Our target was RsfS, the ribosomal silencing factor from Bacillota, a protein that keeps the two ribosomal subunits from joining.

Target sequence: MWMSELLQVVVNAVDDKKANQILVLDMHEVNPWIDYFVVCDAQSLRQVHAIADNAVEQAEKAGFYVDHVEGGEESDWLLVDCGSVVVHVFSADARQVYQLERLWADKIVKR

The binder was a 113-residue nanobody, numbered here sequentially along its chain.

Starting sequence: DVQLQASGGGSVQAGGSLRLSCVASQNISSLLYMGWYRQVPGSQRERVALILLPAILYAGSVEGRFTISRDNAKNSIYLQMNNLKPEDSAVYYCRARGRRGYWGQGTQVTVSS

Predicted starting complex, target first:
Amino acid sequence: MWMSELLQVVVNAVDDKKANQILVLDMHEVNPWIDYFVVCDAQSLRQVHAIADNAVEQAEKAGFYVDHVEGGEESDWLLVDCGSVVVHVFSADARQVYQLERLWADKIVKR
Amino acid sequence: DVQLQASGGGSVQAGGSLRLSCVASQNISSLLYMGWYRQVPGSQRERVALILLPAILYAGSVEGRFTISRDNAKNSIYLQMNNLKPEDSAVYYCRARGRRGYWGQGTQVTVSS
């Protein structure tokens, strides 16, 4: 599969902040406006926010528009909407509760 | 793009119930996430309930009291609010994600003691 520039930027951004278990979900057949979900987790809320902040920063530096960020300071699930790529950053505990990647396990991209 | 019309707000005494409705201008079956948010003057909008099919999430402060649902045939989502408390008073907004994120106009909920 050929990765988009935005997807590469986002994946690199979350990886740079040491996000755990980074998964890419191919959403092309699920929704007409969203190409990918990126799902990851971190051990602390501070790290969760650092990952989300870097995803925003690097996407904007690369010339992409960040539409929306959801979740407050105490949230254990941040959603960073970068348009065609939506990033989900969880605390480790929250990831086990919601298990978003199980919902679309057949869409997980392997590289 | 997507137009959203929220309704169902009003005044109610503590312990009461209200049901908010949000009608979308396009088929909501193609939307992955939509939800309800609320805002008190001087504060940022906060996420109250979110449908990210098939997952449904609630803010901790409303869990067990509020229920979000959707009706694809009516292009609508709903927020059933039970056991309302004065701190639930706010302007409630619906949001849906089509090509971009879209907001409805707010509907006021006022809970008095």
């Amino acid at each position: 599969m050929w990765m988009s520039e935005l997807l590469q930027v986002v994946v690199n951004a979350v990886d740079d902040k040491k996000a755990n278990q980074i998964l890419v979900l191919d959403m092309h057949e699920v929704n007409p406006w969203i190409d990918y979900f990126v799902v990851c987790d971190a051990q602390s809320l501070r790290q969760v926010h650092a990952i989300a902040d870097n995803a925003v920063e690097q996407a904007e530096k690369a010339g992409f528009y960040v539409d929306h960020v959801e979740g407050g300071e105490e949230s254990d699930w941040l959603l960073v909407d970068c348009g065609s790529v939506v990033v989900h950053v969880f605390s480790a505990d929250a990831r086990q509760v919601y298990q978003l990647e199980r919902l679309w396990a057949d869409k997980i991209v392997k590289r | 793009d997507v137009q959203l019309q929220a309704s169902g707000g009003g005044s109610v005494q503590a312990g009461g119930s209200l049901r908010l409705s949000c009608v979308a201008s396009q088929n909501i079956s193609s939307l992955l996430y939509m939800g309800w948010y609320r805002q008190v003057p001087g504060s940022q909008r906060e996420r109250v309930a979110l449908i990210l099919l098939p997952a449904i999430l609630y803010a901790g402060s409303v869990e067990g009291r509020f229920t979000i649902s959707r009706d694809n045939a009516k292009n609508s989502i709903y927020l059933q609010m039970n056991n309302l408390k004065p701190e639930d008073s706010a302007v409630y907004y619906c949001r849906a994600r089509g090509r971009r994120g879209y907001w409805g106009q707010g509907t006021q909920v006022t809970v008095s003691s």

The site spanned strands, loops and helices of the target. It offered an acidic patch at Asp67, Glu70 and Asp81, a loop bearing Asn31, Trp33 and Ile34, and a hydrophobic stretch including Phe37, Trp77, Tyr98 and Leu100.

Every structure here was computed, and every verdict on binding is a prediction from those models, never a measurement. Each round edited the best design so far, which I'll call the parent sequence.

## Round 1: L31Q

We begin in CDR1, where L31Q made the binder less sticky toward the target, by prediction. The binder's Leu31 had rested against the target's Trp33, and the glutamine variant gave no reliable pose. A polar amide may be a poorer partner for that ring. The edit was dropped.

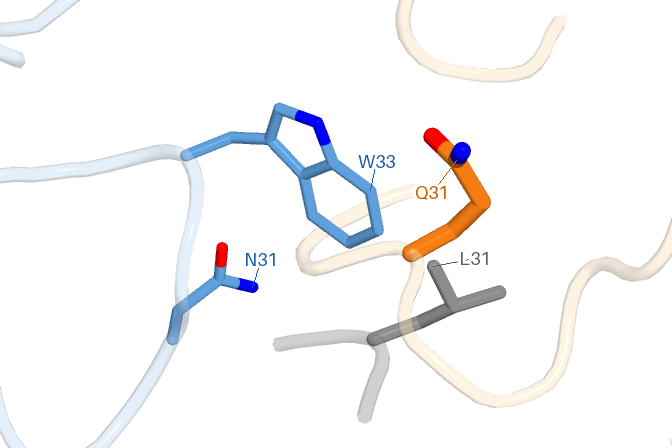
L31Q beside target Asn31 and Trp33, with the old side chain in gray, the new one in orange and the target's residues in blue. Each close-up shows one of several predicted models, with close polar atoms joined by dashes; the text follows the consensus of the predictions, so the two can differ.

## Round 2: L57G and R97Y

Against the parent sequence, L57G and R97Y together lowered predicted affinity. Leu57, in CDR2, had packed against target Trp77 and Tyr98. Arg97, in CDR3, had formed a salt bridge with target Asp81, touched Ile34 and hydrogen-bonded to the Gly83 backbone. Glycine gives up a side chain and tyrosine a charge, so either could be responsible. The variant could not be placed with confidence, and neither edit was kept.

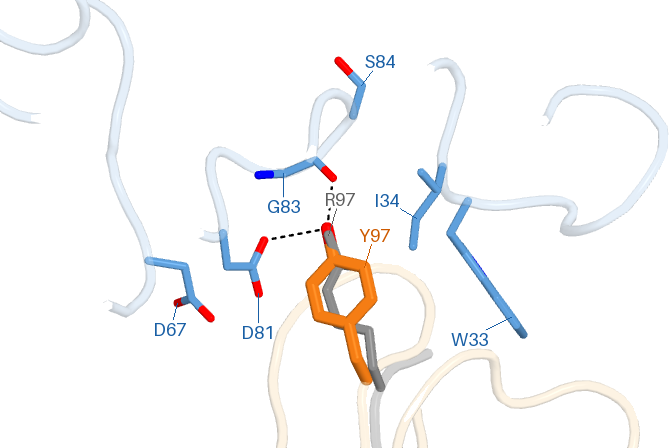
R97Y among target Trp33, Ile34, Asp67, Asp81, Gly83 and Ser84.

## Round 3: G98F and G101K

With G98F and G101K in place, the binder was expected to bind more loosely. In CDR3, Gly98 had grazed target Trp33, and the Gly101 backbone had hydrogen-bonded to target Asp67. Large side chains might crowd this loop or change its shape, but the pose was too uncertain to say. Both were discarded.

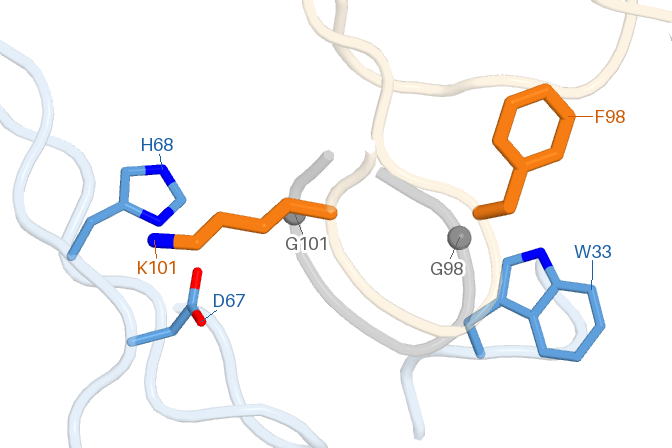
G101K and G98F near target Trp33, Asp67 and His68.

## Round 4: G98A

All told, the G98A variant was predicted to bind more strongly. Where glycine had only brushed target Trp33, alanine packed against it. A methyl group probably filled a small gap beside the ring, and may also have steadied CDR3. This became the parent sequence.

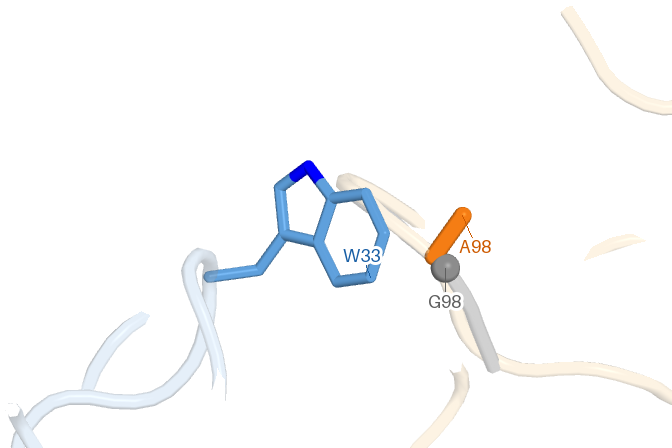
G98A next to target Trp33.

## Round 5: R95N

R95N left the modelled binder far less sticky. Arg95, at the base of CDR3, had made salt bridges with target Asp67 and Asp81 and leaned on His68. Asparagine is short and neutral, presumably unable to serve that acidic patch, and no trustworthy pose emerged. Arginine stayed.

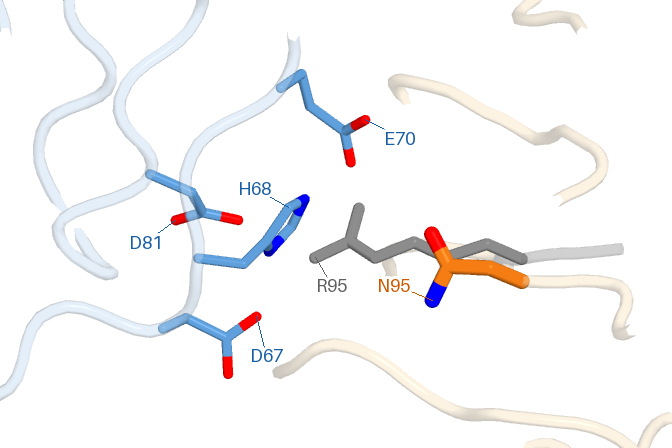
R95N facing target Asp67, His68, Glu70 and Asp81.

## Round 6: L57P

Relative to the parent sequence, L57P raised computed affinity. Proline packed against target Trp77 and Tyr98, just as leucine had, so the contacts don't explain the gain. Proline sits well on aromatic rings and restricts the backbone, which may have helped. The edit was carried forward.

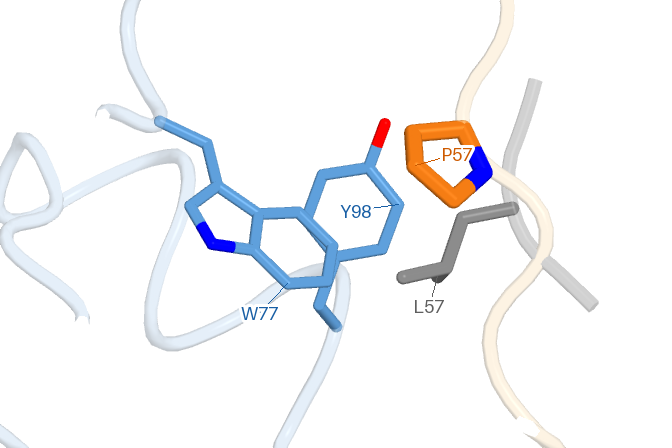
L57P with target Trp77 and Tyr98.

## Round 7: P54E

Once P54E was introduced, the binder was predicted to bind more tightly. Pro54, in CDR2, had packed against target Leu103, yet glutamate made no lasting contact.

Elsewhere, the binder's Ser30 gained backbone hydrogen bonds to target Asn31 and Trp33, and its Leu31 gained one to Asn31. Leu31 stopped packing on target Trp33, and the binder's Leu52 and Ala55 left target Trp77. The benefit may therefore have been indirect, with the binder settling differently once the proline was gone. Glu54 joined the parent sequence.

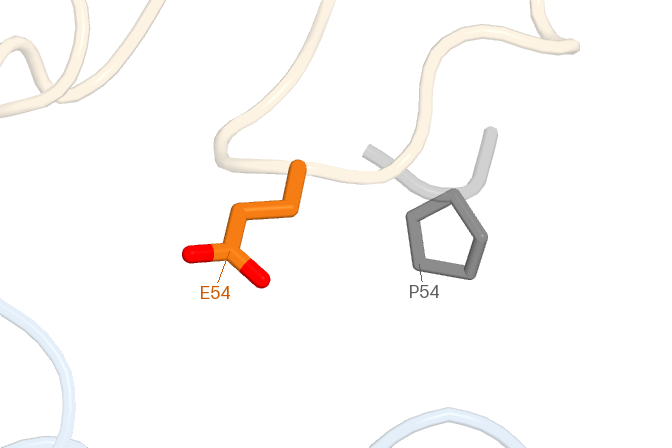
P54E, with the old binder laid onto the new pose and no target residue near enough to draw.

## Round 8: R95L

On balance, the R95L variant was expected to bind more weakly. The arginine's salt bridge to target Asp67 and its packing on His68 gave way to glancing contact with His68 and Glu70. The binder's Leu50 also lost target Trp77. Polar and hydrophobic replacements had now both fallen short, suggesting that charge and reach mattered here. Arg95 was retained.

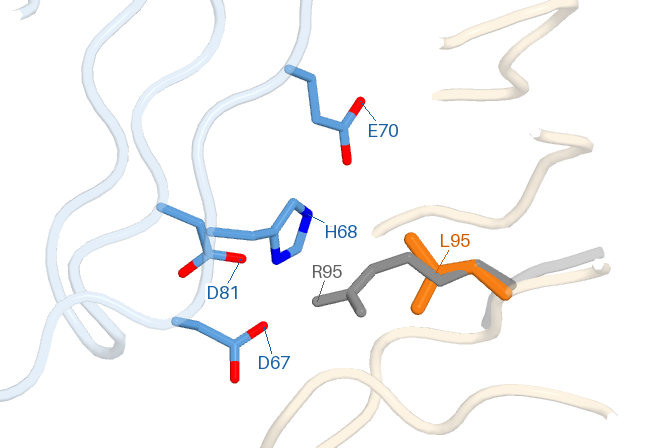
R95L alongside target Asp67, His68, Glu70 and Asp81.

## Round 9: L32F

L32F rendered the binder less sticky in the prediction. Leu32, in CDR1, had nestled against target Asn31, Ile34 and Phe37. Phenylalanine kept those partners and added target Trp33 and Val86, but there were losses nearby. The binder's Tyr33 stopped packing on target Asp81, and its Arg47 and Arg97 lost hydrogen bonds to target Ser75 and the Trp33 backbone, respectively. The larger ring may have nudged its neighbours out of place. Leucine stayed.

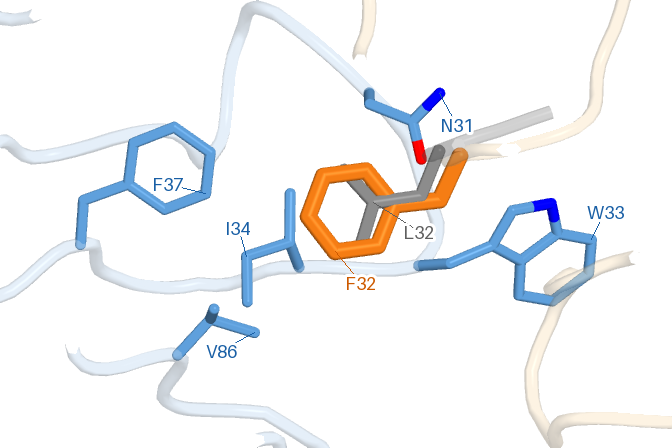
L32F amid target Asn31, Trp33, Ile34, Phe37 and Val86.

## Round 10: S30T

Compared with the parent sequence, S30T kept predicted affinity near baseline. This CDR1 position hydrogen-bonded to target Asn31 and Trp33 through its backbone, which threonine did equally well. The binder's Arg47 lost its hydrogen bond to target Ser75, at no evident cost. The edit was not taken up.

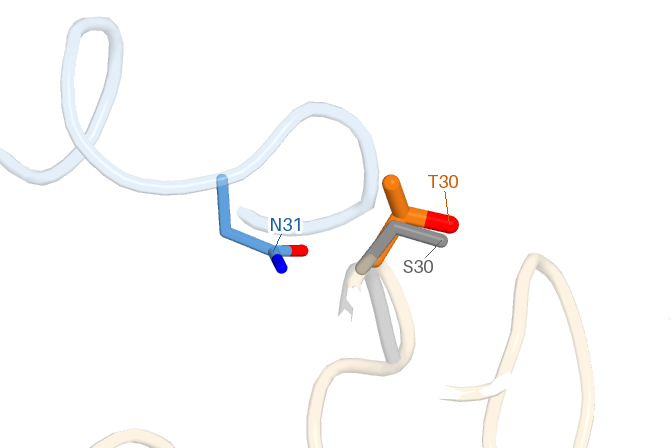
S30T beside target Asn31.

## Round 11: R100N

Carrying R100N, the binder was modelled as binding much as before. Arg100, in CDR3, had only skimmed target Asp67, and asparagine found no steady partner. Being near an acidic patch apparently did little for an arginine that hardly engaged it. The parent sequence stood.

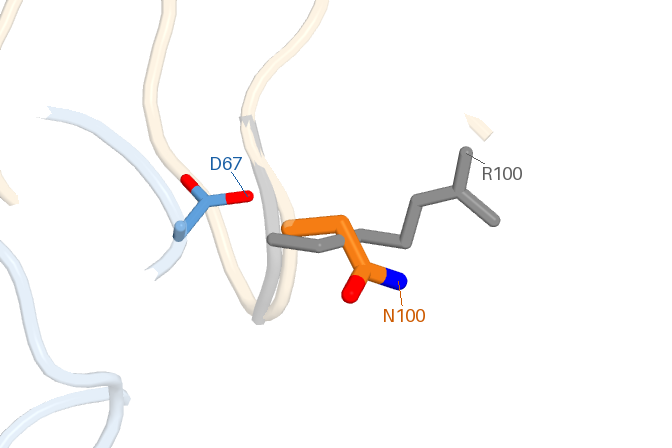
R100N near target Asp67.

## Round 12: L31F and A55V

Taken together, L31F and A55V gave a variant predicted to bind more strongly. In CDR1, Phe31 lost leucine's backbone hydrogen bond to target Asn31 and only brushed that residue and Trp33. In CDR2, Ala55 had grazed target Leu103, whereas valine packed against target Trp77, Tyr98 and Leu100.

The binder's Ser30 picked up target Pro32. Its Leu52 traded target Phe37 and Leu100 for Trp77, which its Leu50 released. Valine suits such a hydrophobic surface, but with simultaneous edits we can't assign the credit. Both were carried forward.

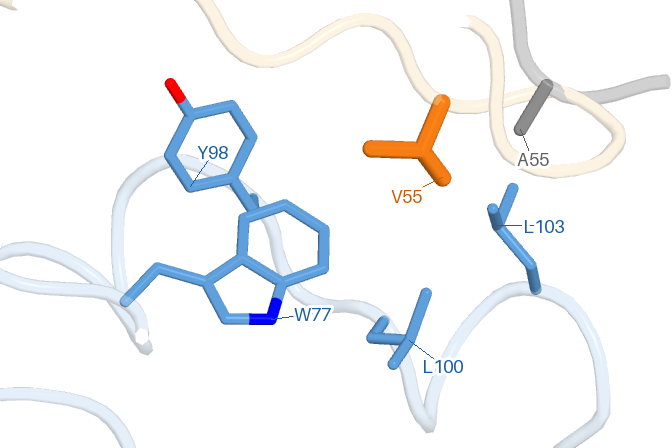
A55V with target Trp77, Tyr98, Leu100 and Leu103.

## Round 13: L32V

L32V made the binder less sticky, according to the computation. Valine lost leucine's hold on target Asn31, Ile34 and Phe37 and packed only against Trp33. The binder's Ser30 and Ala98 also lost their backbone hydrogen bond and packing, respectively, with target Trp33. With both larger and smaller side chains faring worse, leucine seemed the right fit, and it remained.

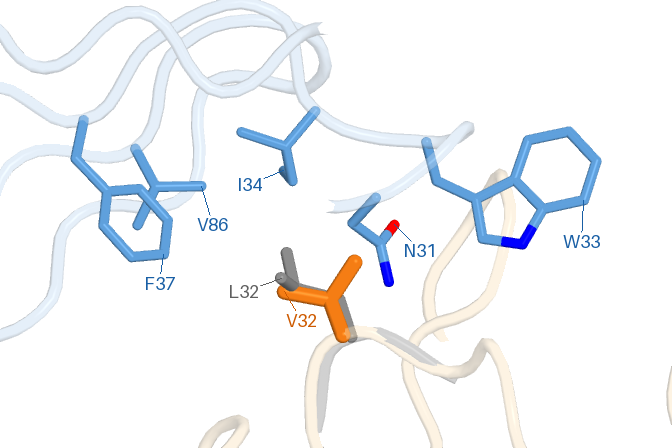
L32V among target Asn31, Trp33, Ile34, Phe37 and Val86.

## Round 14: P57F

With the parent sequence as the baseline, P57F left expected affinity about level. Phenylalanine took over proline's packing against target Trp77 and Tyr98. The binder's Arg47 and Leu50 gained target Trp77 while its Leu52 and Val55 lost it, and Val55 also left target Leu100. These exchanges may have cancelled out. Proline was kept.

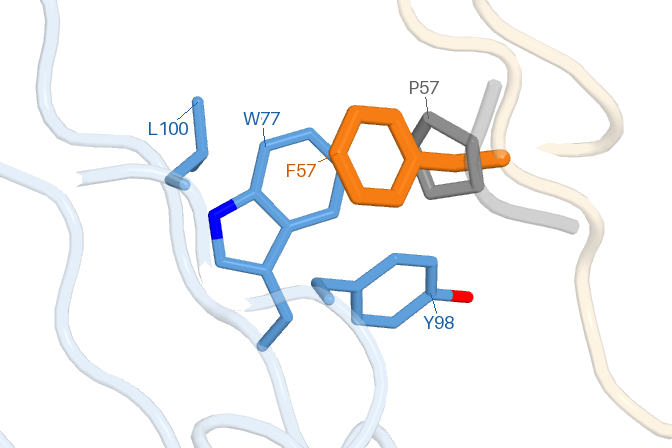
P57F with target Trp77, Tyr98 and Leu100.

## Round 15: V55T

After V55T, the binder was predicted to bind about as before. Threonine, similar in shape but polar, gave up valine's packing on target Trp77, Tyr98 and Leu100 and merely grazed Leu103. The binder's Pro57 also lost target Trp77 and Tyr98. However, its Leu50 gained target Trp77, and its Leu52 gained Phe37 and His88, perhaps in compensation. Valine stayed, though it did not appear essential.

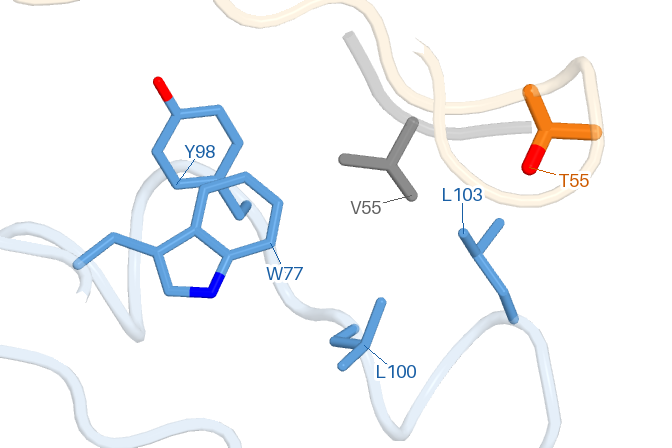
V55T near target Trp77, Tyr98, Leu100 and Leu103.

## Round 16: L52A

Overall, the L52A variant was computed to bind far more weakly. Leu52, in CDR2, had packed against target Trp77, and with alanine there was no dependable pose. Its partners had shifted from model to model, but within the same largely hydrophobic region. Shortening it probably left a hollow that its neighbours couldn't fill. The edit was rejected.

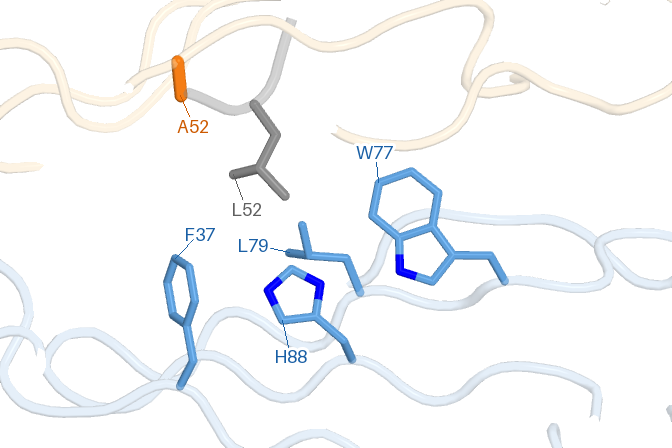
L52A facing target Phe37, Trp77, Leu79 and His88.

## Round 17: S30R and Y33W

S30R and Y33W, both in CDR1, together reduced the binder's predicted stickiness. Ser30 had made backbone hydrogen bonds to target Asn31 and Trp33 and packed on Pro32, while arginine made only faint contact with Asn31 and Trp33. At binder position 33, tryptophan exchanged tyrosine's hydrogen bond to target Asp81 for packing on Ile34, Phe37, Leu79 and Val86.

The binder's Arg95 gained a salt bridge to target Glu70, its Leu52 moved from target Trp77 to Trp104, and its Leu53 lost target Asn31 and Phe37. The new contacts may not have repaid the lost ones, though neither edit can be blamed alone. Both were dropped.

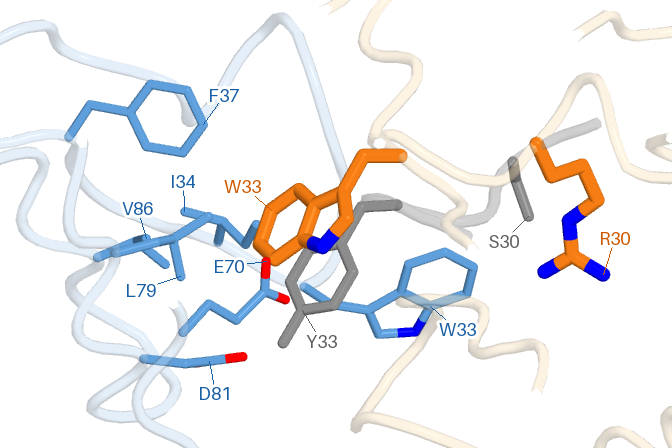
Y33W and S30R with target Trp33, Ile34, Phe37, Glu70, Leu79, Asp81 and Val86.

## Round 18: L53F

Set against the parent sequence, L53F held modelled affinity roughly at baseline. Leu53, in CDR2, had packed against target Asn31, Phe37 and Trp104. Phenylalanine kept Phe37 and Trp104 but swapped Asn31 for Met27 and Val30. The binder's Tyr33 gained packing on target Glu70, and its Leu52 on target Leu100. There seemed to be room for a ring, but no reward, so leucine remained.

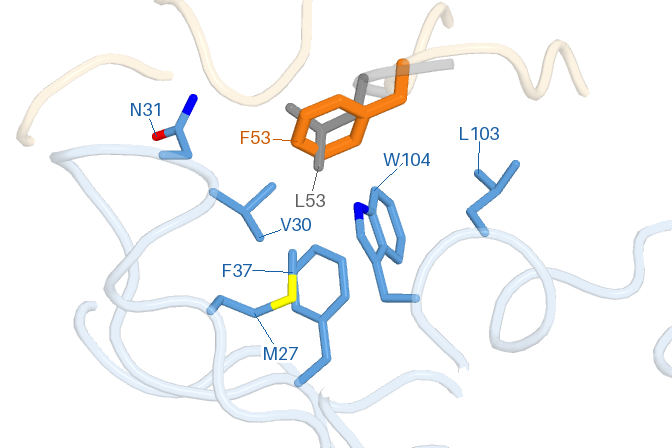
L53F among target Met27, Val30, Asn31, Phe37, Leu103 and Trp104.

The best design overall was therefore the one from round 12, carrying L31F, P54E, A55V, L57P and G98A. It was predicted to bind far better than the starting nanobody, with a confidently modelled interface.

Final sequence: DVQLQASGGGSVQAGGSLRLSCVASQNISSFLYMGWYRQVPGSQRERVALILLEVIPYAGSVEGRFTISRDNAKNSIYLQMNNLKPEDSAVYYCRARARRGYWGQGTQVTVSS

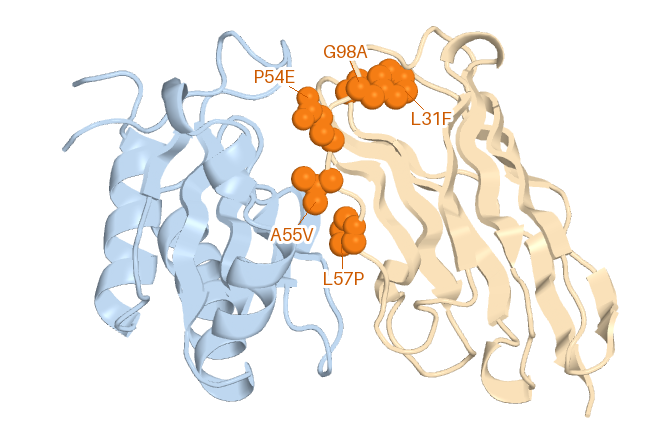
The final complex, with the target in pale blue, the binder in pale orange and the side chains that differ from the start as orange spheres.

So what does this target want? At its acidic patch, the predictions favored a long, positive side chain at binder position 95, paired with target Asp67. The final model also paired the binder's Arg97 and Tyr33 with target Asp81, and its framework Tyr37 and Arg47 with target Glu70, though none of these was edited alone.

On the hydrophobic stretch, the predictions favored leucine at binder position 52 and proline or phenylalanine at 57, against target Trp77 and its neighbours. Position 53 accepted leucine or phenylalanine, 55 accepted valine or threonine, and 54 did better as glutamate than proline, despite making no steady contact.

Along the target's Asn31 to Ile34 loop, they favored leucine at binder position 32 and alanine over glycine at 98, with serine or threonine at 30 preserving the backbone hydrogen bonds.

The predictions argued most strongly against neutralizing the binder's Arg95 or trimming its Leu52, and also against resizing its Leu32 or placing glutamine at 31. Bulkier side chains often touched more of this target without improving predicted binding.